# Changing a minibinder against acyl carrier protein

The target is acyl carrier protein from Peptoniphilaceae.

Target sequence: MRERILQLIADQFGRDVDELEEDMTFVDDLGADSIDIVELVMSIEDEFSIELEEDHLKELSTISDVIEYAKELNIEGE

Starting binder sequence: SPRSPPPGGSRRERRARLEILLLRYMRLLRMMRHMYEEARREGAPEARIRWLRRFVRDLEAKIAEIEAEIAAA

Predicted complex (target, then binder):
Amino acid sequence: MRERILQLIADQFGRDVDELEEDMTFVDDLGADSIDIVELVMSIEDEFSIELEEDHLKELSTISDVIEYAKELNIEGE
Amino acid sequence: SPRSPPPGGSRRERRARLEILLLRYMRLLRMMRHMYEEARREGAPEARIRWLRRFVRDLEAKIAEIEAEIAAA
Repeated sequence: MRERILQLIADQFGRDVDELEEDMTFVDDLGADSIDIVELVMSIEDEFSIELEEDHLKELSTISDVIEYAKELNIEGE
Repeated sequence: SPRSPPPGGSRRERRARLEILLLRYMRLLRMMRHMYEEARREGAPEARIRWLRRFVRDLEAKIAEIEAEIAAA
């Protein structure tokens, strides 16, 4: 799961996976605008067959936030 | 161009993909609007309310772009 999420982020922002650190922010470190974040959200939903909820969407600031949220949702579906 | 699209399918396929994408953006816009309204009701910090409003506006602009592409298809 973690490696798959890192690959989706790398693909979205045109980076190599080994360039990513979990404390990187989408806005400040990766230069995300709102649409980049939405596209990432959609790719995560597709990859893991989940639906991200609004409470978690508003708290997605760093790579680790995404990893933690996806783990919370996927625990029951695994 | 020397490469023919499949008969009867390529314009319809593009339109169908755009319509599916439009529905996904509309769901997210609905969620972001709800988050914005809730933040205002709860008296969230002004910086957060402005951020959510900007997010909503960006989604509205993207949806308008997709709608224009569908109309042109």

Every structure and binding outcome here is a prediction, with no experimental measurement behind it.

## Design 1: phenylalanine in place of Leu21, tyrosine in place of Arg27

After these changes to the starting binder, the predicted affinity is much lower. Originally, binder Leu21 rests on target Met42, while binder Arg27 forms a salt bridge with target Glu45 and a hydrogen bond to the backbone of target Leu52. The new design cannot be placed reliably. Losing the charge pair is a plausible cause, though neither change is isolated. The starting binder remains the baseline.

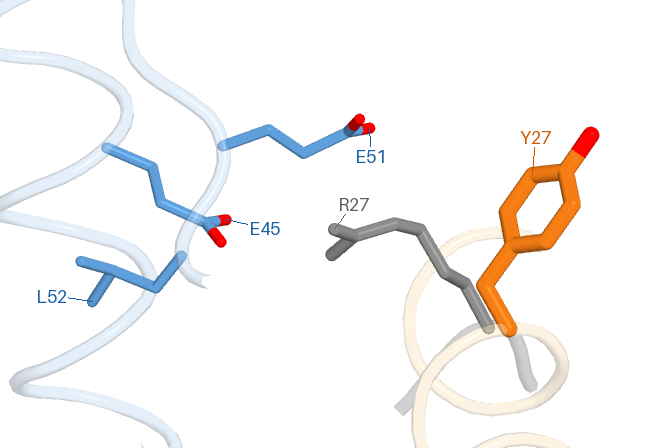
Tyrosine in place of Arg27, overlaid on the earlier pose near target Glu45, Glu51 and Leu52, with the old side chain gray, the new orange and target residues blue. The close-ups each come from a single predicted structure, whose polar contacts are dashed; a bond that most other predictions lack is treated as absent in the text.

## Design 2: tyrosine in place of Met31, histidine in place of Met35

This pair is predicted to be affinity-reducing. Both binder methionines lie against target Glu54, with the first also reaching target Leu57 and the second target Lys58. No dependable pose emerges, but rigid rings may fit this surface less easily than aliphatic chains.

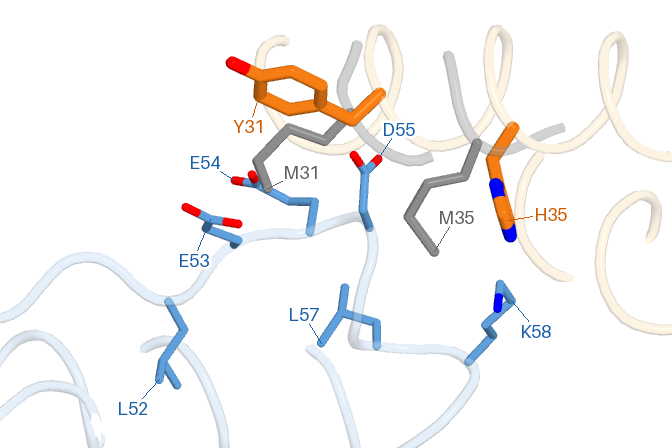
Tyrosine and histidine in place of Met31 and Met35, near target Glu54, Leu57 and Lys58.

## Design 3: glutamate in place of both Met31 and Asp58

Modelled binding after these changes is far weaker. Binder Met31 sits beside target Glu53 and Glu54, which would probably repel another acid. Binder Asp58 hydrogen-bonds to target Ser34, and a longer side chain might overshoot. With the new pose uncertain, either could be responsible.

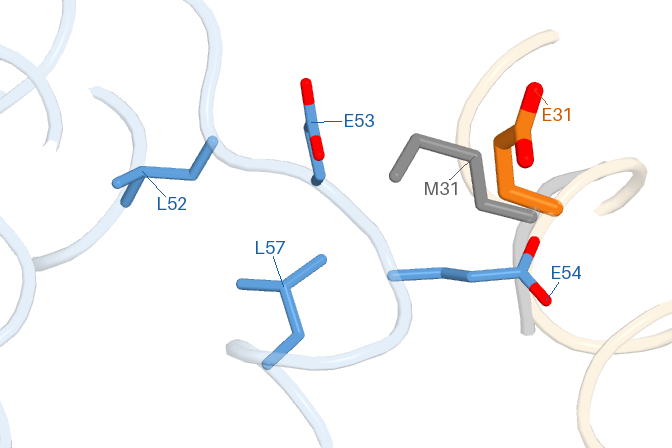
Glutamate in place of Met31, overlaid on the earlier pose beside target Glu53, Glu54 and Leu57.

## Design 4: histidine in place of Arg24, valine in place of Phe55

After this pair, the computed affinity drops sharply. Binder Arg24 forms salt bridges with target Glu45 and Asp46, and binder Phe55 covers target Ser34, Ile37 and Val38. The new contacts are unresolved. Histidine, short and mostly neutral, is unlikely to preserve those bridges, and the valine's effect cannot be separated out.

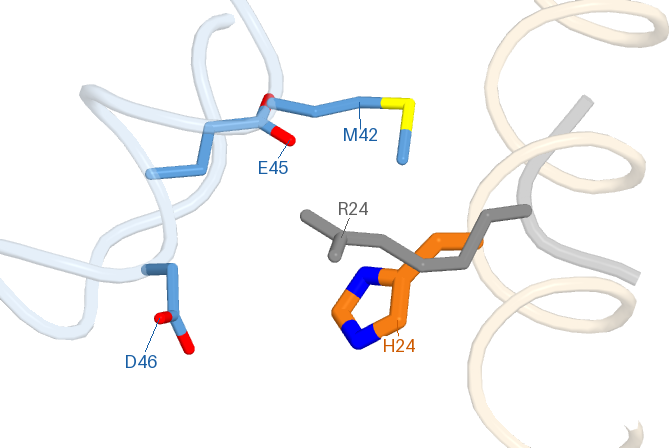
Histidine in place of Arg24, with target Met42, Glu45 and Asp46.

## Design 5: glutamate in place of Leu21, lysine in place of Leu59

The prediction classes this design as strongly affinity-reducing. The two binder leucines touch target Met42 and Val38, respectively. Burying a charge against such nonpolar groups means stripping away its water, a cost that may explain why no convincing pose appears.

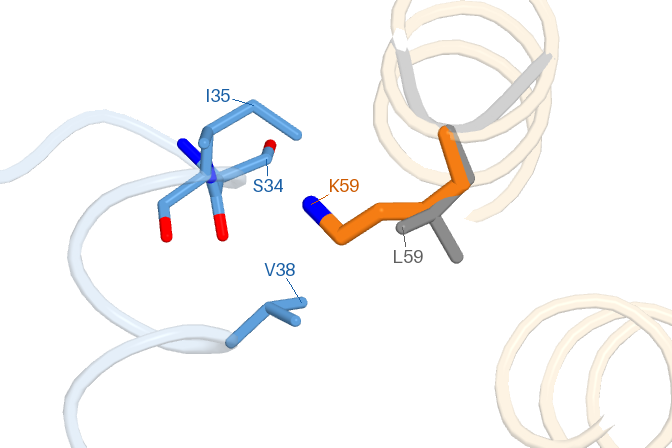
Lysine in place of Leu59, overlaid on the earlier pose near target Ser34, Ile35 and Val38.

## Design 6: leucine in place of Phe55, glutamate in place of Asp58

Binding after these changes is expected to be weaker. Both original binder residues meet target Ser34, the aspartate through a hydrogen bond. Such bonds depend on distance and angle, so glutamate may disturb this one, but the design has no trustworthy pose to confirm it.

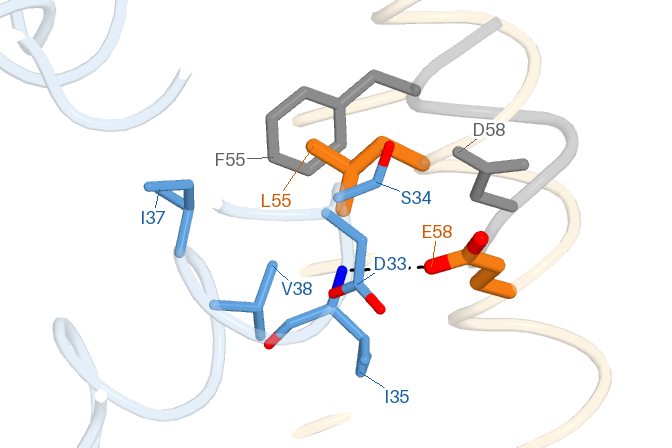
Leucine and glutamate in place of Phe55 and Asp58, near target Ser34, Ile37 and Val38.

## Design 7: glutamine in place of Arg14

After this change, the predicted affinity is about the same. Binder position 14 is in the first helix, and neither side chain keeps contact with the target, which probably makes this charge dispensable. The change is not kept.

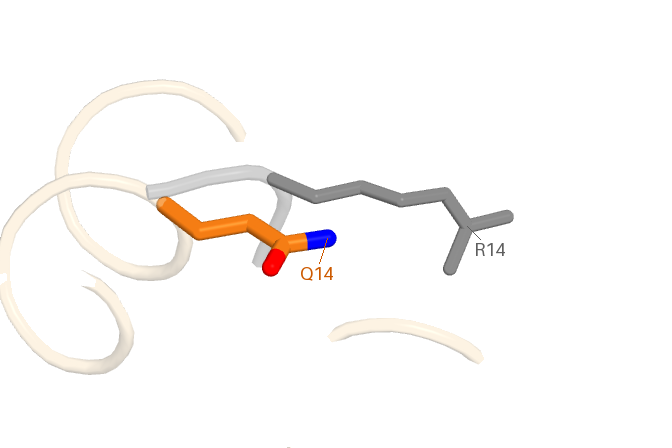
Glutamine in place of Arg14, with no target residue close enough to draw.

## Design 8: lysine in place of Pro5

This change is computed to be roughly affinity-neutral. Binder position 5 lies in a loop, where neither proline nor lysine steadily touches the target. An added positive charge seems to offer little without a partner, even against an acidic protein. The baseline stands.

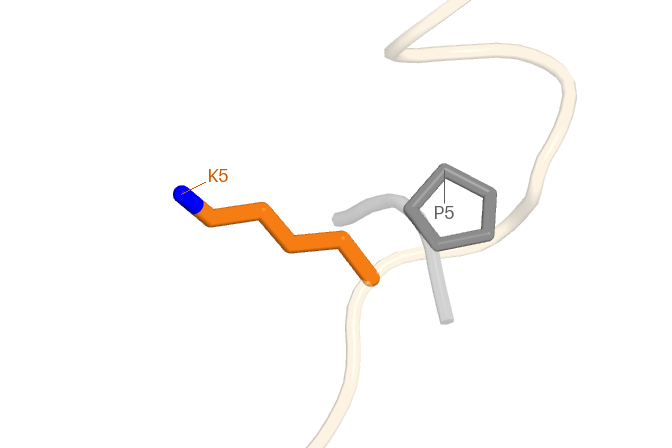
Lysine in place of Pro5, with the old binder overlaid on the new pose and no target residue nearby.

## Design 9: histidine in place of Arg27, valine in place of Asp58

Predicted binding after this pair is much weaker. Binder Arg27 pairs with target Glu45, and binder Asp58 bonds to target Ser34. Histidine lacks arginine's reach and valine's side chain cannot hydrogen-bond, so each binder helix may lose a polar anchor. The new arrangement is too uncertain to inspect.

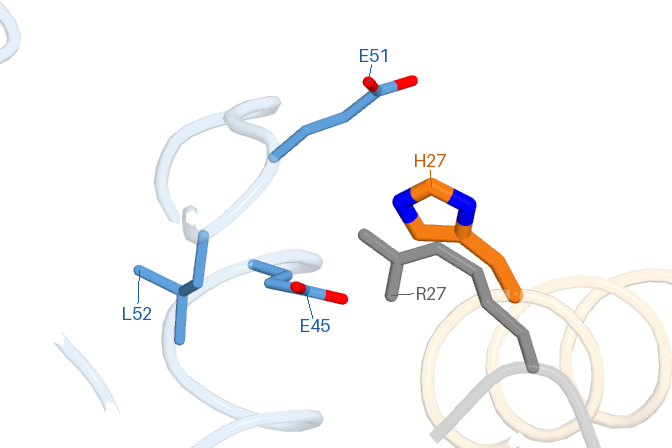
Histidine in place of Arg27, with target Glu45, Glu51 and Leu52.

## Design 10: histidine in place of Phe55

After this single change, the modelled affinity is lower. Binder Phe55, on the second helix, lies over target Ser34, Ile37 and Val38, whereas the histidine design finds no clear placement. A polar ring probably suits this largely hydrophobic patch poorly.

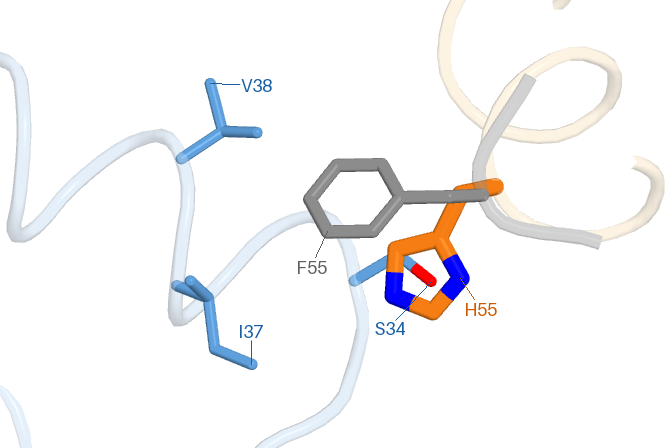
Histidine in place of Phe55, with target Ser34, Ile37 and Val38.

## Design 11: lysine in place of Arg40, glycine in place of Ala61

This design comes out approximately affinity-neutral in the prediction. Neither binder position, one on each helix, has a lasting target contact before or after. Glycine can destabilize a helix, but no clear penalty shows here. The starting binder is still the baseline.

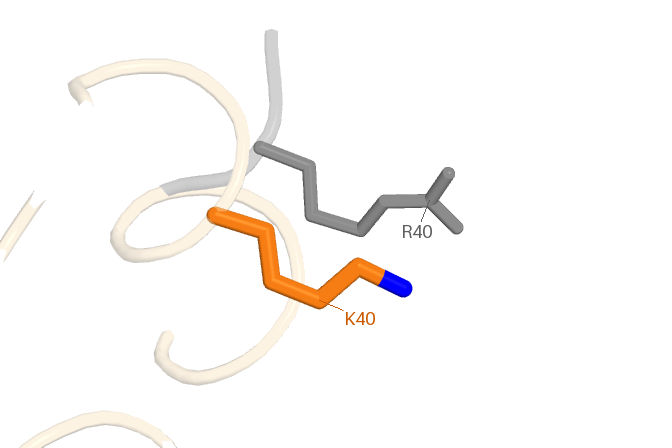
Lysine in place of Arg40, with no target residue within drawing range.

## Design 12: tryptophan in place of Met32, lysine in place of Arg54

Binding after these changes is predicted to be stronger. Binder Met32 has no steady partner, but tryptophan reaches from the first helix to target Ile37 and Leu57. Binder position 54 stays out of regular contact, so the added hydrophobic packing is the likelier cause, though it is not isolated. Elsewhere, binder Asp58 gains contact with target Ile35, and binder Leu28 leaves target Val38. Both changes enter the baseline.

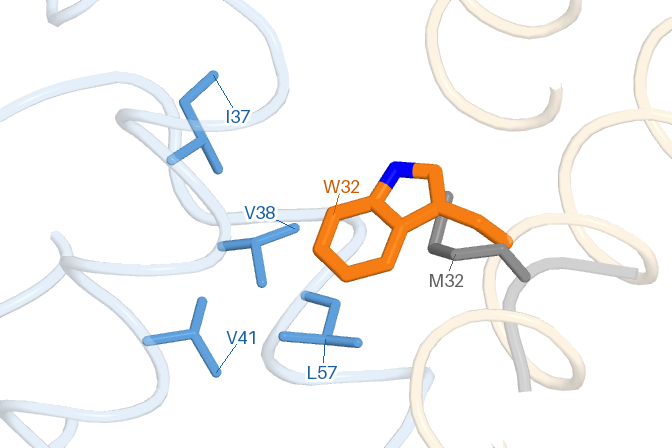
Tryptophan in place of Met32, with target Ile37, Val38, Val41 and Leu57.

## Design 13: lysine in place of Pro5, isoleucine in place of Met31

After this pair, the computed affinity is higher. Binder Ile31 keeps methionine's contacts with target Glu54 and Leu57 but drops target Glu53. Binder Trp51 now meets target Ser34, while binder Trp32 loses target Ile37. The loop lysine still has no steady partner and made little difference alone in design 8, which points toward isoleucine, perhaps as a more compact nonpolar fit. Both changes are carried forward.

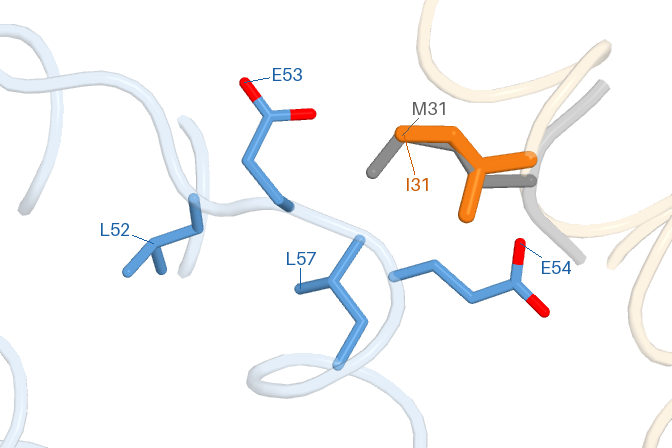
Isoleucine in place of Met31, with target Glu53, Glu54 and Leu57.

## Design 14: lysine in place of Ile31, tryptophan in place of Asp58

These changes are predicted to be severely affinity-reducing. In the baseline, binder Ile31 touches target Glu54 and Leu57, and binder Asp58 bonds to target Ser34. No credible pose remains. Lysine may suit the leucine poorly despite the nearby acid, and tryptophan may crowd the serine.

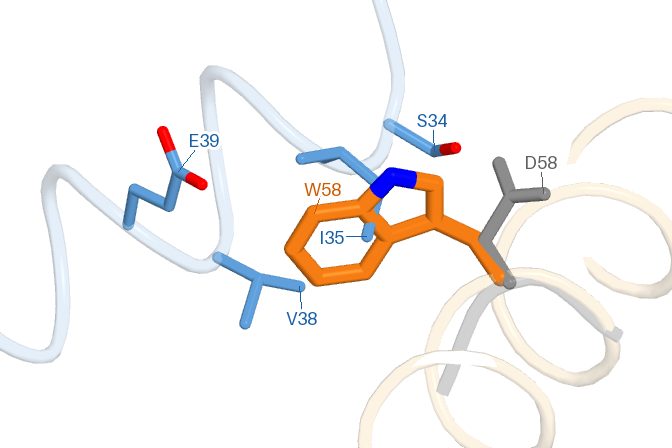
Tryptophan in place of Asp58, overlaid on the earlier pose near target Ser34, Ile35, Val38 and Glu39.

## Design 15: histidine in place of Leu28, valine in place of Ile31

Modelled binding after this pair is weaker. Binder His28 keeps leucine's contacts with target Val41 and Met42 and adds target Val38, but sets a polar ring against nonpolar groups. The shorter binder Val31 no longer reaches target Leu57, and binder Trp51 loses target Asp33 and Ser34. These costs apparently outweigh the gains, which include a hydrogen bond from binder Tyr25 to target Glu39.

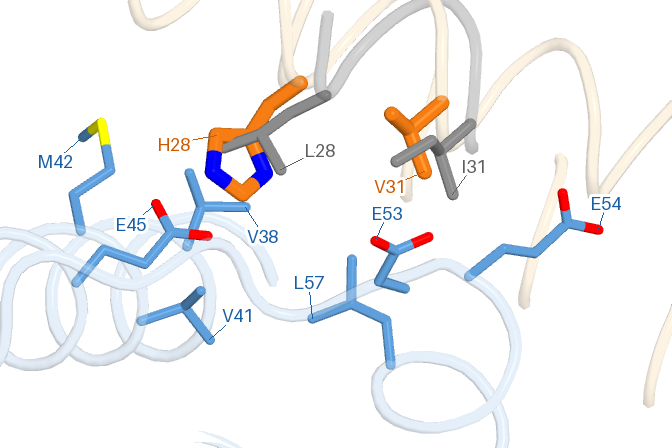
Histidine and valine in place of Leu28 and Ile31, near target Val38, Val41, Met42, Glu54 and Leu57.

## Design 16: valine in place of Phe55

After this change, the predicted affinity is higher. Binder Val55 touches only target Ser34, giving up phenylalanine's contacts with target Ile37 and Val38. However, binder Trp32 regains target Ile37, and binder Asp58 adds a hydrogen bond to the backbone of target Ile35. A smaller side chain that stays nonpolar may let its neighbors settle closer.

This becomes the baseline. Design 4 contains the same valine, but lacks both Arg24 and Trp32 on the binder, so its result says little about valine alone.

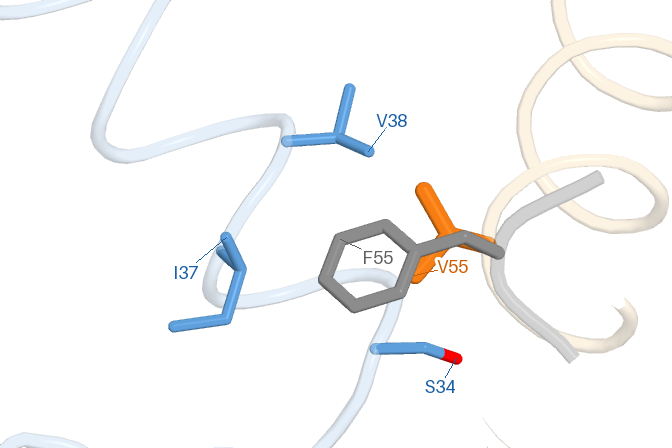
Valine in place of Phe55, with target Ser34, Ile37 and Val38.

## Design 17: histidine in place of Trp51, glutamine in place of Lys54

The computed classification for this pair is affinity-reducing. Binder Trp51 by now spans target Val27, Asp33, Ser34 and Ile37, while histidine holds none of them steadily. Binder Gln54 still touches target Ser34 but lacks the hydrogen bond lysine makes in the baseline. Either loss could matter.

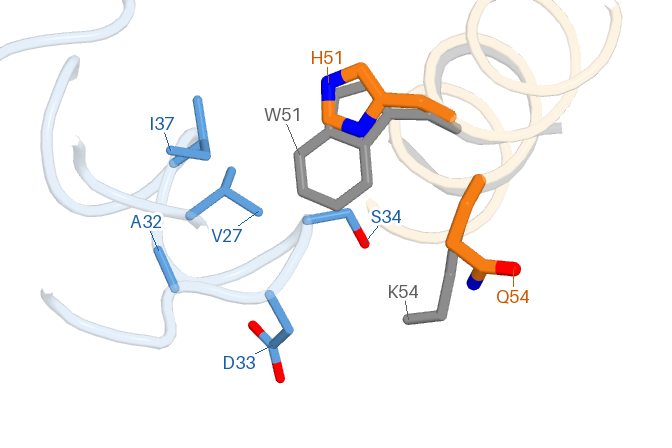
Histidine and glutamine in place of Trp51 and Lys54, near target Val27, Asp33, Ser34 and Ile37.

## Design 18: tyrosine in place of Arg27

Binding after this change is expected to be weaker. Binder Arg27 forms salt bridges with target Glu45 and Glu51 and bonds to the backbone of target Leu52. Tyrosine touches and hydrogen-bonds to target Glu51 only. A neutral hydroxyl appears to be an incomplete substitute for a positive group among these acids.

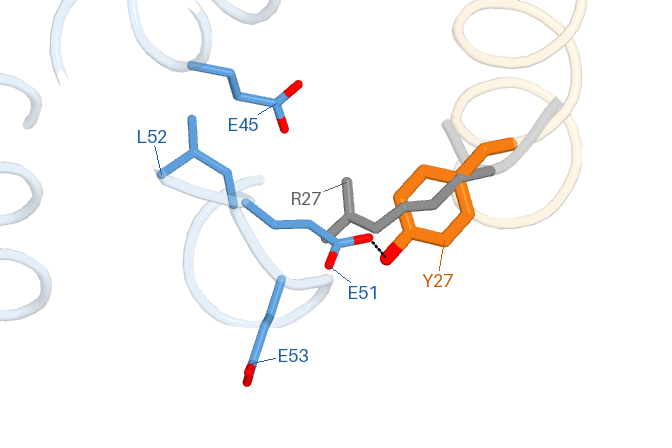
Tyrosine in place of Arg27, with target Glu45, Glu51 and Leu52.

## Design 19: phenylalanine in place of Leu59

After this change, the modelled affinity is lower. Both side chains rest on target Val38, but binder Leu28 loses target Met42 while binder Asp58 gains packing against target Ser34. The larger ring may shift the helices, though the contacts do not clearly explain the result.

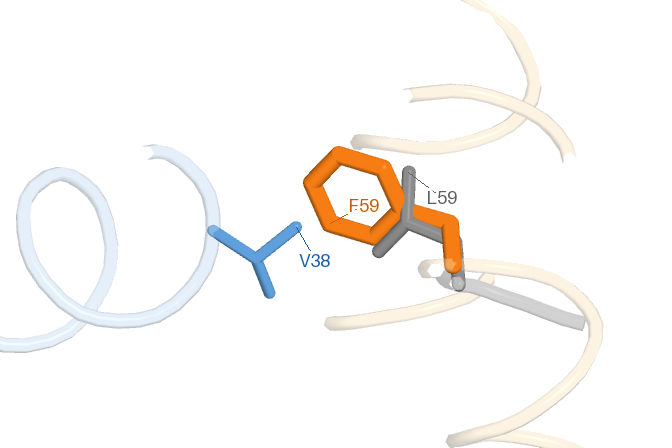
Phenylalanine in place of Leu59, with target Val38.

## What this target wants from a binder

Design 16 is the best overall, with a confidently modelled interface and far better predicted binding than the start. It carries Lys5, Ile31, Trp32, Lys54 and Val55.

Final binder sequence: SPRSKPPGGSRRERRARLEILLLRYMRLLRIWRHMYEEARREGAPEARIRWLRKVVRDLEAKIAEIEAEIAAA

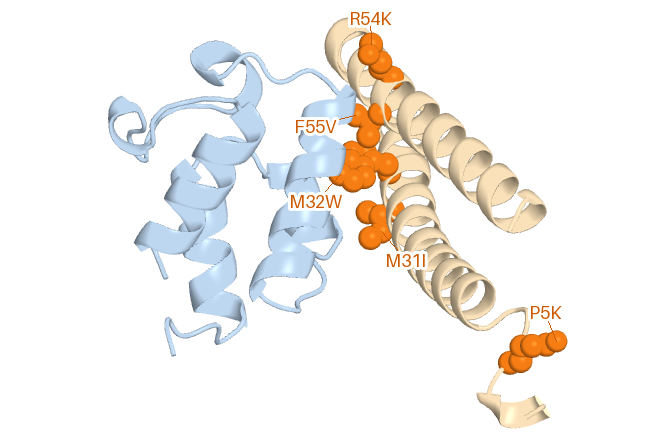
The final complex, with the target pale blue, the binder pale orange and side chains that differ from the start as orange spheres.

The predictions favor a nonpolar center. Binder Tyr25, Leu28 and Leu59 together cover target Val38, Val41 and Met42, while binder Ile31 and Trp32 meet target Leu57. Large rings at binder positions 32 and 51 both reach target Ile37, and alongside them a small hydrophobic residue is preferred at binder position 55.

Around that center, they favor polar groups with specific partners: arginines at binder positions 24 and 27 for target Glu45, Asp46 and Glu51, and binder Lys54 and Asp58 for target Ser34. The case for binder Arg27 is clearest, since the others change only in pairs.

They argue against shortening or neutralizing those arginines, putting charges or histidine on the hydrophobic patches, and adding bulk at binder positions 58 and 59. Changes confined to positions away from the target bring little predicted benefit.